A binder for this toxin from Sphingomonadales had to recognise a chemically mixed surface, where aromatic rings lay among amides, histidines and charged groups on helices, strands and loops. Covering the rings meant also finding partners for the polar atoms that would lose their water.

Target sequence: MRSITVRPAAEADIDNAADYTIEQWGIEQARHYIGDIRRAIERLAMDGLRHPEETDVLPGLRRARSGHHFIFYLIDDEQVDVIRVLHERRDATRQLKG

Starting antibody Fv: VH: EVQLVQSGAEVKKPGASVKVSCKASGYTFTSRWVYWVRQAPGQGLEWIGEINLKSDTTNFNEKFKSRATLTVDTSTSTAYLELSSLRSEDTAVYYCARGAVFNYWGQGTLVTVSS VL: DIQMTQSPSSLSASVGDRVTITCKASQNIDSFVAWFQQKPGKAPKGLIYSASSLQSGVPSRFSGSGSGTDFTLTISSLQPEDFATYYCQQKYFYTATFGQGTKVEIK

Predicted starting complex, target first:
């Protein structure tokens, strides 16, 4: 299985989603939602090549959905590199190319 | 105890604007979000939007995005909803709410739009 | 936009009856569902959050169930104070939608 690296910007994205959920629904609901995101990230070590490429944004970039968020990552034979975790309404081109 | 007190009833003409206030008292909320909901006579609840008291981040029901403005005054613990270009169908009771899962509600503000 | 469809729109029941109200989301919303009670002239009151969790101070005769798209509010034994209008609500990130309401009336 590939190793997984979650970049600092992606960790911050996850923390922001957690904070929103905690404030809206409480900590129990936040653990559930964030847990789903973390499990989706973990599955990329096995199934990361099955998700669509976003070549229009960056070469080799892929995305995987968890709830209302997309996990953006790069993948090779050795590792998964999680770049960002963005809400589906965010403009990925602006967030990733800037 | 936690209380949300809203401004009094308003009567407005079509095309005017209205600004409804919502003041929190008796407690500092841990949740930083204020929610706005309205209810037309005999109708159901309609979510208007929300504002974060710390960051001023807003999220809107698309229906209201072009006409609604949400603001906060942290010095007075007061949130505001301003709705412009009023029409008769904007006649409703306007509620503010706070807390996780909308735990706390204001008493409501009746806004009547009539010619 | 995620739509929430309640059924029935109204029902008549007697004290002691078991009442079931359903809500269907137009897409998967996990368990991001709450239920509210509203009496005439009053602000809504929260009953259930996260589909099945009881709000503090709410009687245990109220219960919620469901996940994904299909949700249910149940009142196991209707009391005189339970005659009201009930709303489901989704808030699955950054927007919220209420169902149209279910009025529970005295038979």
């Amino acid at each position: 299985m590939r190793s997984i690296t979650v970049r600092p910007a992606a960790e911050a994205d996850i923390d922001n989603a957690a904070d929103y959920t905690i404030e809206q629904w409480g900590i129990e609901q936040a653990r559930h939602y964030i847990g789903d995101i973390r499990r989706a990230i973990e599955r990329l070590a096995m199934d990361g090549l099955r998700h669509p490429e976003e070549t229009d944004v960056l070469p080799g970039l892929r995305r995987a959905r968890s709830g209302h968020h997309f996990i953006f990552y790069l993948i090779d034979d050795e590792q998964v590199d999680v770049i960002r975790v963005l809400h589906e309404r965010r403009d990925a081109t602006r967030q990733l190319k800037g | 105890e936690v209380q949300l007190v809203q401004s009094g009833a308003e009567v407005k003409k079509p095309g005017a604007s209205v600004k409804v206030s919502c003041k929190a008292s008796g407690y500092t909320f841990t949740s930083r979000w204020v929610y706005w909901v309205r209810q037309a006579p005999g109708q159901g609840l309609e979510w208007i939007g929300e504002i974060n008291l710390k960051s001023d981040t807003t999220n809107f029901n698309e229906k209201f995005k072009s006409r609604a403005t949400l603001t906060v005054d942290t010095s007075t613990s007061t949130a505001y909803l301003e709705l412009s270009s009023l029409r008769s169908e904007d006649t409703a009771v306007y509620y503010c709410a706070r807390g996780a899962v909308f735990n706390y509600w204001g008493q409501g503000t009746l806004v009547t739009v009539s010619s | 936009d995620i739509q929430m469809t309640q059924s029935p729109s109204s029902l008549s029941a007697s004290v002691g009856d078991r009442v079931t109200i359903t809500c269907k989301a137009s897409q998967n919303i996990d368990s991001f569902v709450a239920w509210f009670q509203q009496k005439p002239g009053k602000a809504p009151k929260g009953l259930i959050y996260s589909a099945s969790s009881l709000q503090s101070g709410v009687p245990s005769r109220f219960s919620g169930s469901g996940s994904g798209t299909d949700f249910t509010l149940t009142i196991s034994s209707l009391q005189p104070e339970d005659f009201a209008t009930y709303y489901c609500q989704q808030k699955y990130f950054y927007t919220a939608t209420f169902g149209q309401g279910t009025k529970v009336e005295i038979k």

All structures and effects on binding described here were computed, not measured. Binder residues carry H: (heavy chain) or L: (light chain), target residues have no prefix, and numbering runs sequentially along each chain.

In the starting model, the heavy chain addressed helical Tyr20, Glu23 and Gln24, while the light chain also covered Trp25, Gln29 and Tyr33 and reached His68, His69 and His87. Each candidate was built from the running best and compared with it.

## Candidate 1

The way I read the predictions, H:V101Q, L:S50G and L:Y92Q together were a loss for binding. H:Val101 in CDR-H3 had lain against Trp25, L:Ser50 in CDR-L2 had hydrogen-bonded to Gln29, and L:Tyr92 in CDR-L3 had covered Tyr33 and His68. No reliable complex emerged, so responsibility could not be assigned, and the starting design was retained.

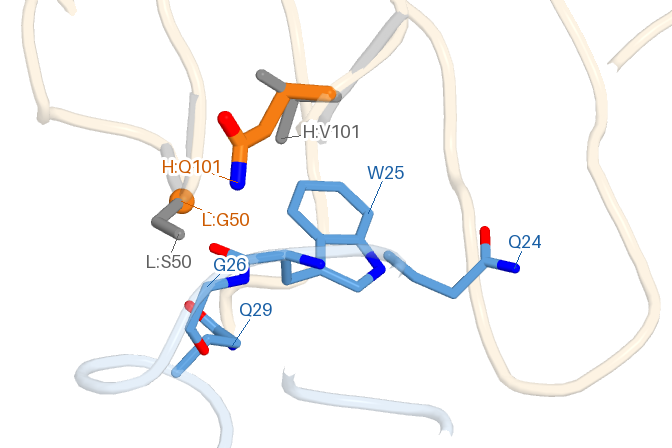
H:V101Q and L:S50G are overlaid on the earlier pose near Gln24, Trp25 and Gln29, with old side chains gray, new ones orange and target residues blue. Only one of the repeated predictions is pictured each time, with dashes for its possible hydrogen bonds; some don't hold up in repeat predictions, and the text doesn't count them.

## Candidate 2

If H:N59S and L:K91R were made, predicted binding would probably be about unchanged. In CDR-L3, arginine preserved the hydrogen bonds of L:Lys91 to Tyr20, Gln24 and Trp25, as suits another long, cationic donor, but rested on Gln24 instead of Trp25. H:Ser59 gave up a marginal contact with Tyr20. The pose shifted, exchanging several hydrogen bonds, and neither mutation was kept.

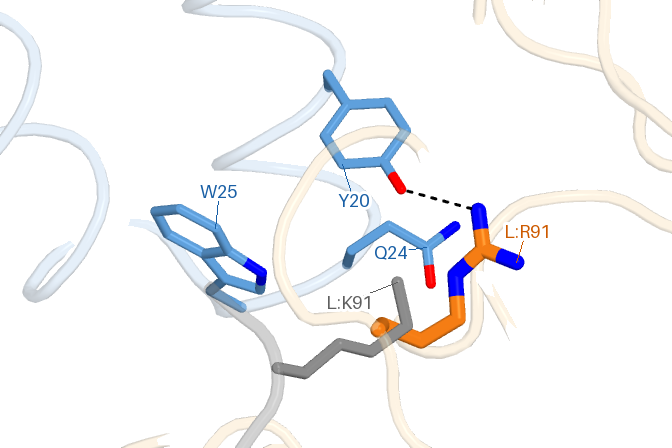
L:K91R is shown with Tyr20, Gln24 and Trp25.

## Candidate 3

The L:S50V, L:Y92R and L:Y94M variant's predicted engagement with the target faded. Valine could not reproduce the serine's hydrogen bond to Gln29, and CDR-L3 lost two rings, including that of L:Tyr94 against Tyr20 and His87. Lost aromatic packing was a plausible cause, although the variant could not be placed with confidence. It was discarded.

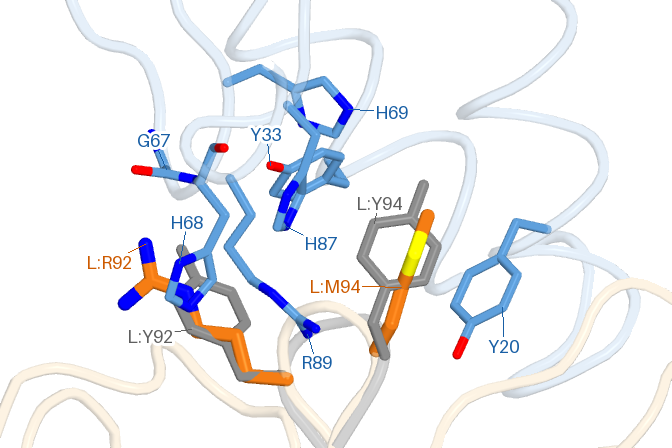
L:Y92R and L:Y94M are overlaid on the earlier pose near Tyr20, Tyr33, His68 and His87.

## Candidate 4

Carrying L:K91P, L:Y94R and L:T95S, the binder formed a weaker predicted interaction than the running best, with no dependable pose. Proline removed the donor serving Tyr20 and Gln24 and may have distorted CDR-L3, while arginine introduced positive charge near Arg89 and Arg90. L:Thr95 had only grazed Arg89. None was retained.

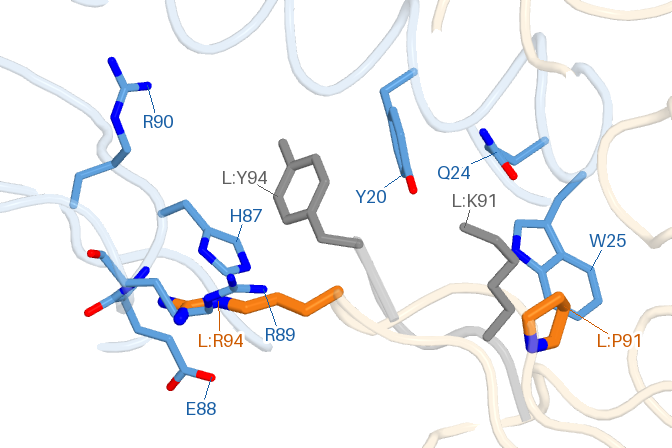
L:Y94R and L:K91P are overlaid on the earlier pose near Tyr20, Gln24, His87 and Arg89.

## Candidate 5

With H:V101P, L:S31L and L:A34L, the binder was predicted to hold the target less firmly. H:Val101 had shared a backbone hydrogen bond with Gln24, and proline has no amide hydrogen to donate. In CDR-L1, one leucine removed the hydroxyl bonded to Gln29 and the other may have crowded Trp25. Without a trustworthy pose these remained inferences, and the candidate was dropped.

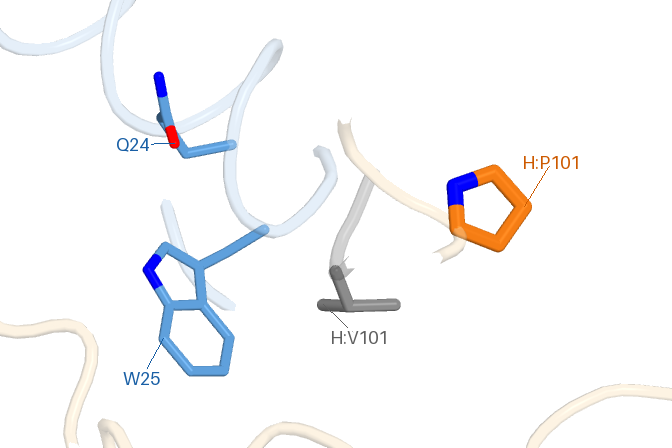
H:V101P is overlaid on the earlier pose beside Gln24 and Trp25.

## Candidate 6

As I see it, H:S31H, L:S50E and L:Y94R amounted to a predicted loss for binding. Two small hydroxyl-bearing residues, bonded respectively to the Glu23 backbone and Gln29, gave way to bulkier groups that may not have fitted. The ring against Tyr20 and His87 was again removed. The models settled on no clear arrangement, and the starting design stood.

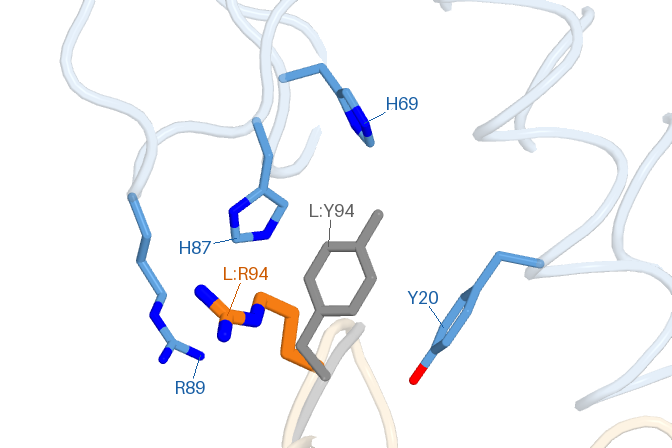
L:Y94R is overlaid on the earlier pose near Tyr20, His87 and Arg89.

## Candidate 7

If H:N59M, L:S31Q and L:K91F were made, predicted binding would probably be compromised. Unlike lysine or arginine, phenylalanine offered no side-chain donor to Tyr20 or Gln24. The other mutations altered a fringe contact with Tyr20 and lengthened the partner of Gln29. No credible complex was available to separate their effects, and all were set aside.

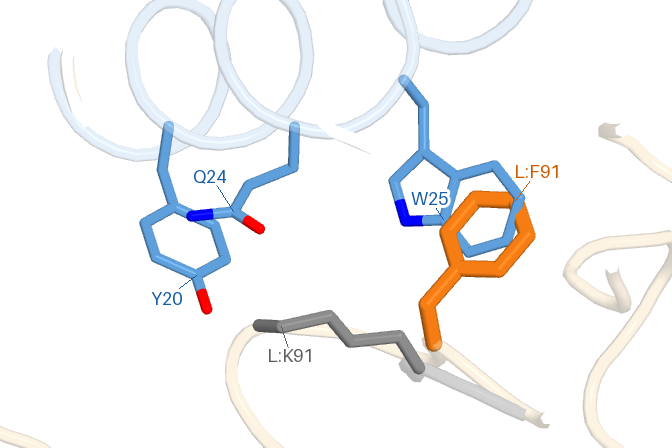
L:K91F is overlaid on the earlier pose near Tyr20, Gln24 and Trp25.

## Candidate 8

The H:G99P, H:V101Q and L:N28S variant's predicted engagement with the target intensified. In CDR-H3, H:Pro99 rested on Gln24, where glycine had made no lasting contact. H:Gln101 stayed against Trp25 and hydrogen-bonded to the backbone of Ile22, Glu23 and Gly26, while L:Ser28 merely brushed His68. H:Glu50 gained a bond to Gln24 as L:Lys91 lost one.

Proline may have stiffened the loop, and an amide suits the exposed backbone at a helix end. Since H:V101Q had also appeared in candidate 1, it was evidently insufficient in some combinations. This variant became the running best.

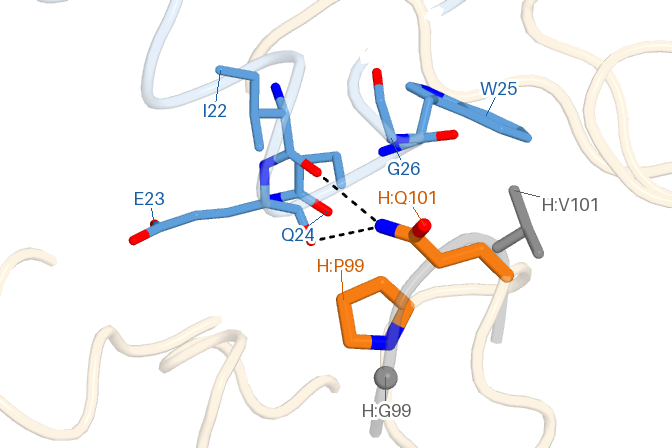
H:V101Q and H:G99P are shown with the target segment from Ile22 to Gly26.

## Candidate 9

Carrying H:E50Y and L:F93Y, the binder formed a much weaker predicted interaction than the running best. H:Glu50 in CDR-H2 had hydrogen-bonded to Tyr20 and Gln24, and L:Phe93 in CDR-L3 had nestled among Tyr20, Tyr33, His69 and His87. Losing the carboxylate or burying an extra hydroxyl could each have been costly, but no reliable pose distinguished them. Both were rejected.

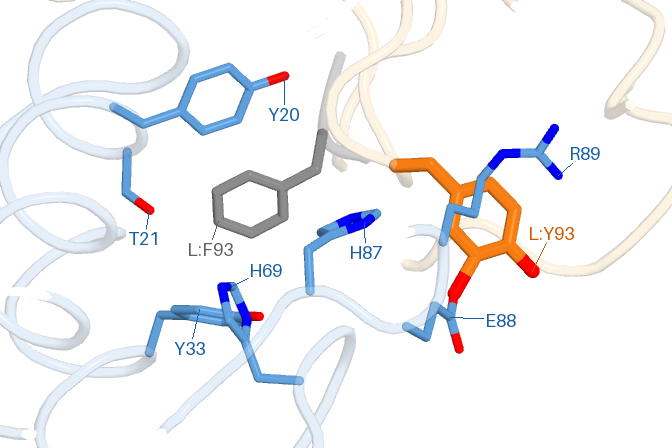
L:F93Y is shown among Tyr20, Tyr33, His69 and His87.

## Candidate 10

With H:F102D, L:S31N and L:Y92Q, the binder was predicted to hold the target more firmly. L:Gln92 surrendered the tyrosine's contact with Tyr33 but stayed against His68 and hydrogen-bonded to it and Glu88. An amide, able to donate and accept, plausibly suited these polar loops, though the same mutation had accompanied a loss in candidate 1.

H:Asp102 lost a slight contact with Glu23, and L:Asn31 remained at the fringe of Gln29. Elsewhere, L:Phe32 reached His68, and an unfavorable approach between L:Asp30 and Asp36 disappeared. All three mutations were carried forward.

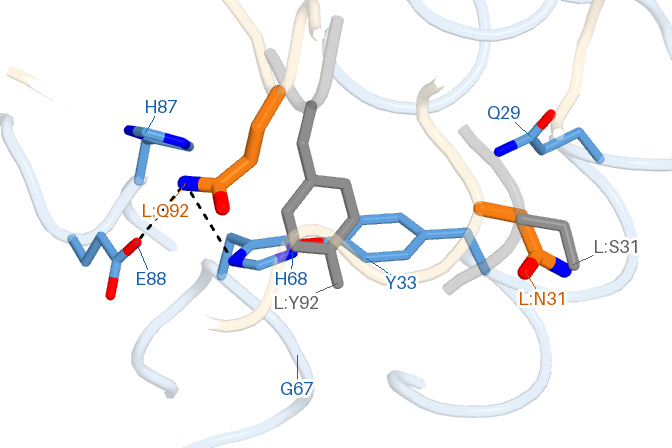
L:Y92Q and L:S31N are shown with Gln29, Tyr33, His68 and Glu88.

## Candidate 11

To my reading, H:P99L and L:Y94S were a large predicted loss for binding. Leucine removed the proline ring on Gln24, and serine was too small to replace tyrosine against Tyr20, His87 and Arg90. Although no dependable complex resulted, the outcome matched every earlier candidate that had replaced L:Tyr94. The running best was unchanged.

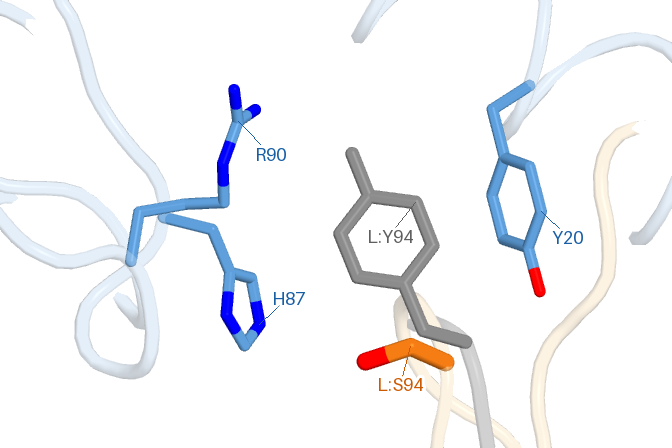
L:Y94S is shown with Tyr20, His87 and Arg90.

## Candidate 12

If L:Y49W and L:F93W were made, predicted binding would probably be severely compromised. Yet framework residue L:Trp49 still lay against Trp25, and L:Trp93 retained the phenylalanine's neighbors while adding a backbone hydrogen bond to Tyr20. H:Gln101 left Trp25, and L:Phe32 exchanged His68 for Thr21. These modest changes did not explain so large a decline, though the bulkier indoles may have strained the fit. Neither was kept.

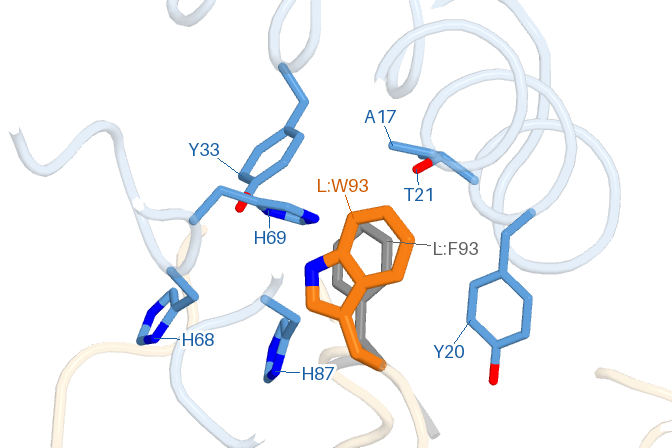
L:F93W is shown with Ala17, Tyr20, Tyr33, His69 and His87.

## Candidate 13

The H:A100I and L:D30S variant's predicted engagement with the target strengthened. In CDR-H3, alanine had scarcely reached Gln24, whereas isoleucine lay against Trp25, offering nonpolar surface to the indole. In CDR-L1, serine turned glancing contacts with Tyr33 and His68 into a hydrogen bond to His68. Either could have outweighed the contact lost between L:Phe93 and Ala17, and both entered the running best.

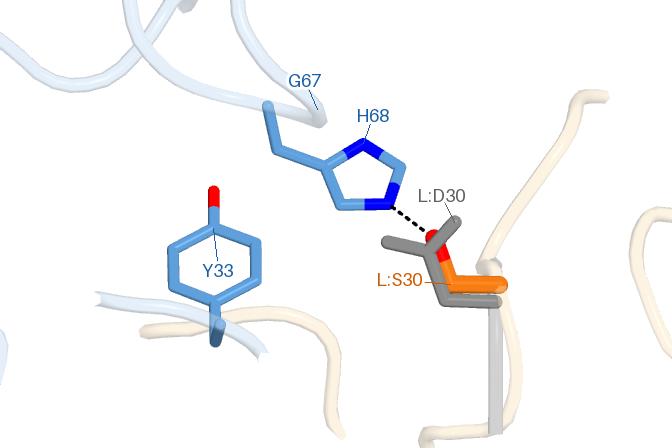
L:D30S is shown with Tyr33, Gly67 and His68.

## Candidate 14

Carrying H:R32H, H:E50D and L:F32I, the binder formed a far weaker predicted interaction than the running best. H:Arg32 had bonded to Glu23 through its backbone. Aspartate preserved the charge of H:Glu50 but perhaps fell short of Tyr20 and Gln24, and isoleucine lacked the flat ring that had spanned Trp25, Gln29, Tyr33 and His68. The variant found no convincing pose and was discarded.

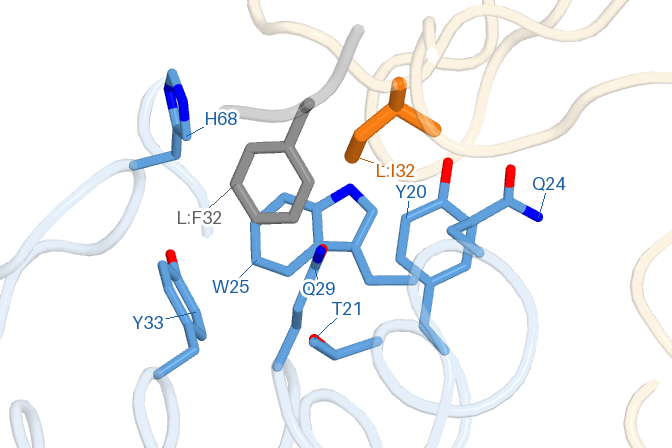
L:F32I is shown with Trp25, Gln29, Tyr33 and His68.

## Candidate 15

With H:S31Y and H:E50R, the binder was predicted to hold the target much less firmly. Tyrosine added bulk where serine had bonded to the Glu23 backbone, and arginine replaced the acceptor facing Tyr20 and Gln24 with a longer, positive donor. The pose was unresolved, but all three replacements of H:Glu50 had now accompanied large losses. Neither mutation was adopted.

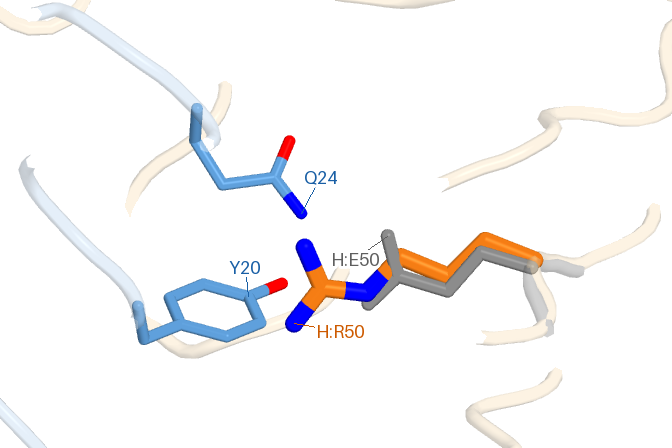
H:E50R is overlaid on the earlier pose beside Tyr20 and Gln24.

## Requirements of the site

Candidate 13 was the best design overall, with much stronger predicted binding than the start and an interface modelled with moderate confidence. It carried H:G99P, H:A100I, H:V101Q, H:F102D, L:N28S, L:D30S, L:S31N and L:Y92Q.

Final sequence: VH: EVQLVQSGAEVKKPGASVKVSCKASGYTFTSRWVYWVRQAPGQGLEWIGEINLKSDTTNFNEKFKSRATLTVDTSTSTAYLELSSLRSEDTAVYYCARPIQDNYWGQGTLVTVSS VL: DIQMTQSPSSLSASVGDRVTITCKASQSISNFVAWFQQKPGKAPKGLIYSASSLQSGVPSRFSGSGSGTDFTLTISSLQPEDFATYYCQQKQFYTATFGQGTKVEIK

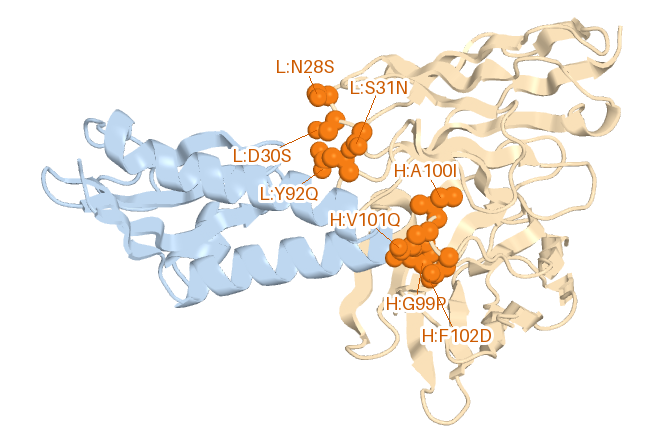
The whole final complex is shown with the target pale blue, the binder pale orange and side chains differing from the start as orange spheres.

Because mutations always came in groups, individual preferences were inferred. Around Tyr20, Glu23 and Gln24, the predictions favored small H:Ser31, aromatic H:Trp33 and H:Tyr35, a full-length carboxylate at H:Glu50 and a long donor at L:Lys91. They favored enclosing Gln24 and Trp25 with H:Pro99, H:Ile100 and H:Gln101, although the glutamine's backbone-directed bonds did not persist in the final model.

The target's rings were best covered by L:Phe32, L:Phe93 and L:Tyr94, while its polar edges suited neutral hydrogen-bonding groups: L:Asn31 and L:Ser50 at Gln29, L:Ser30 at His68, and L:Gln92 at His68, His87 and Glu88. The predictions argued against replacing H:Glu50, removing the donor at L:Lys91, enlarging L:Phe93, or giving up the rings of L:Phe32 and L:Tyr94.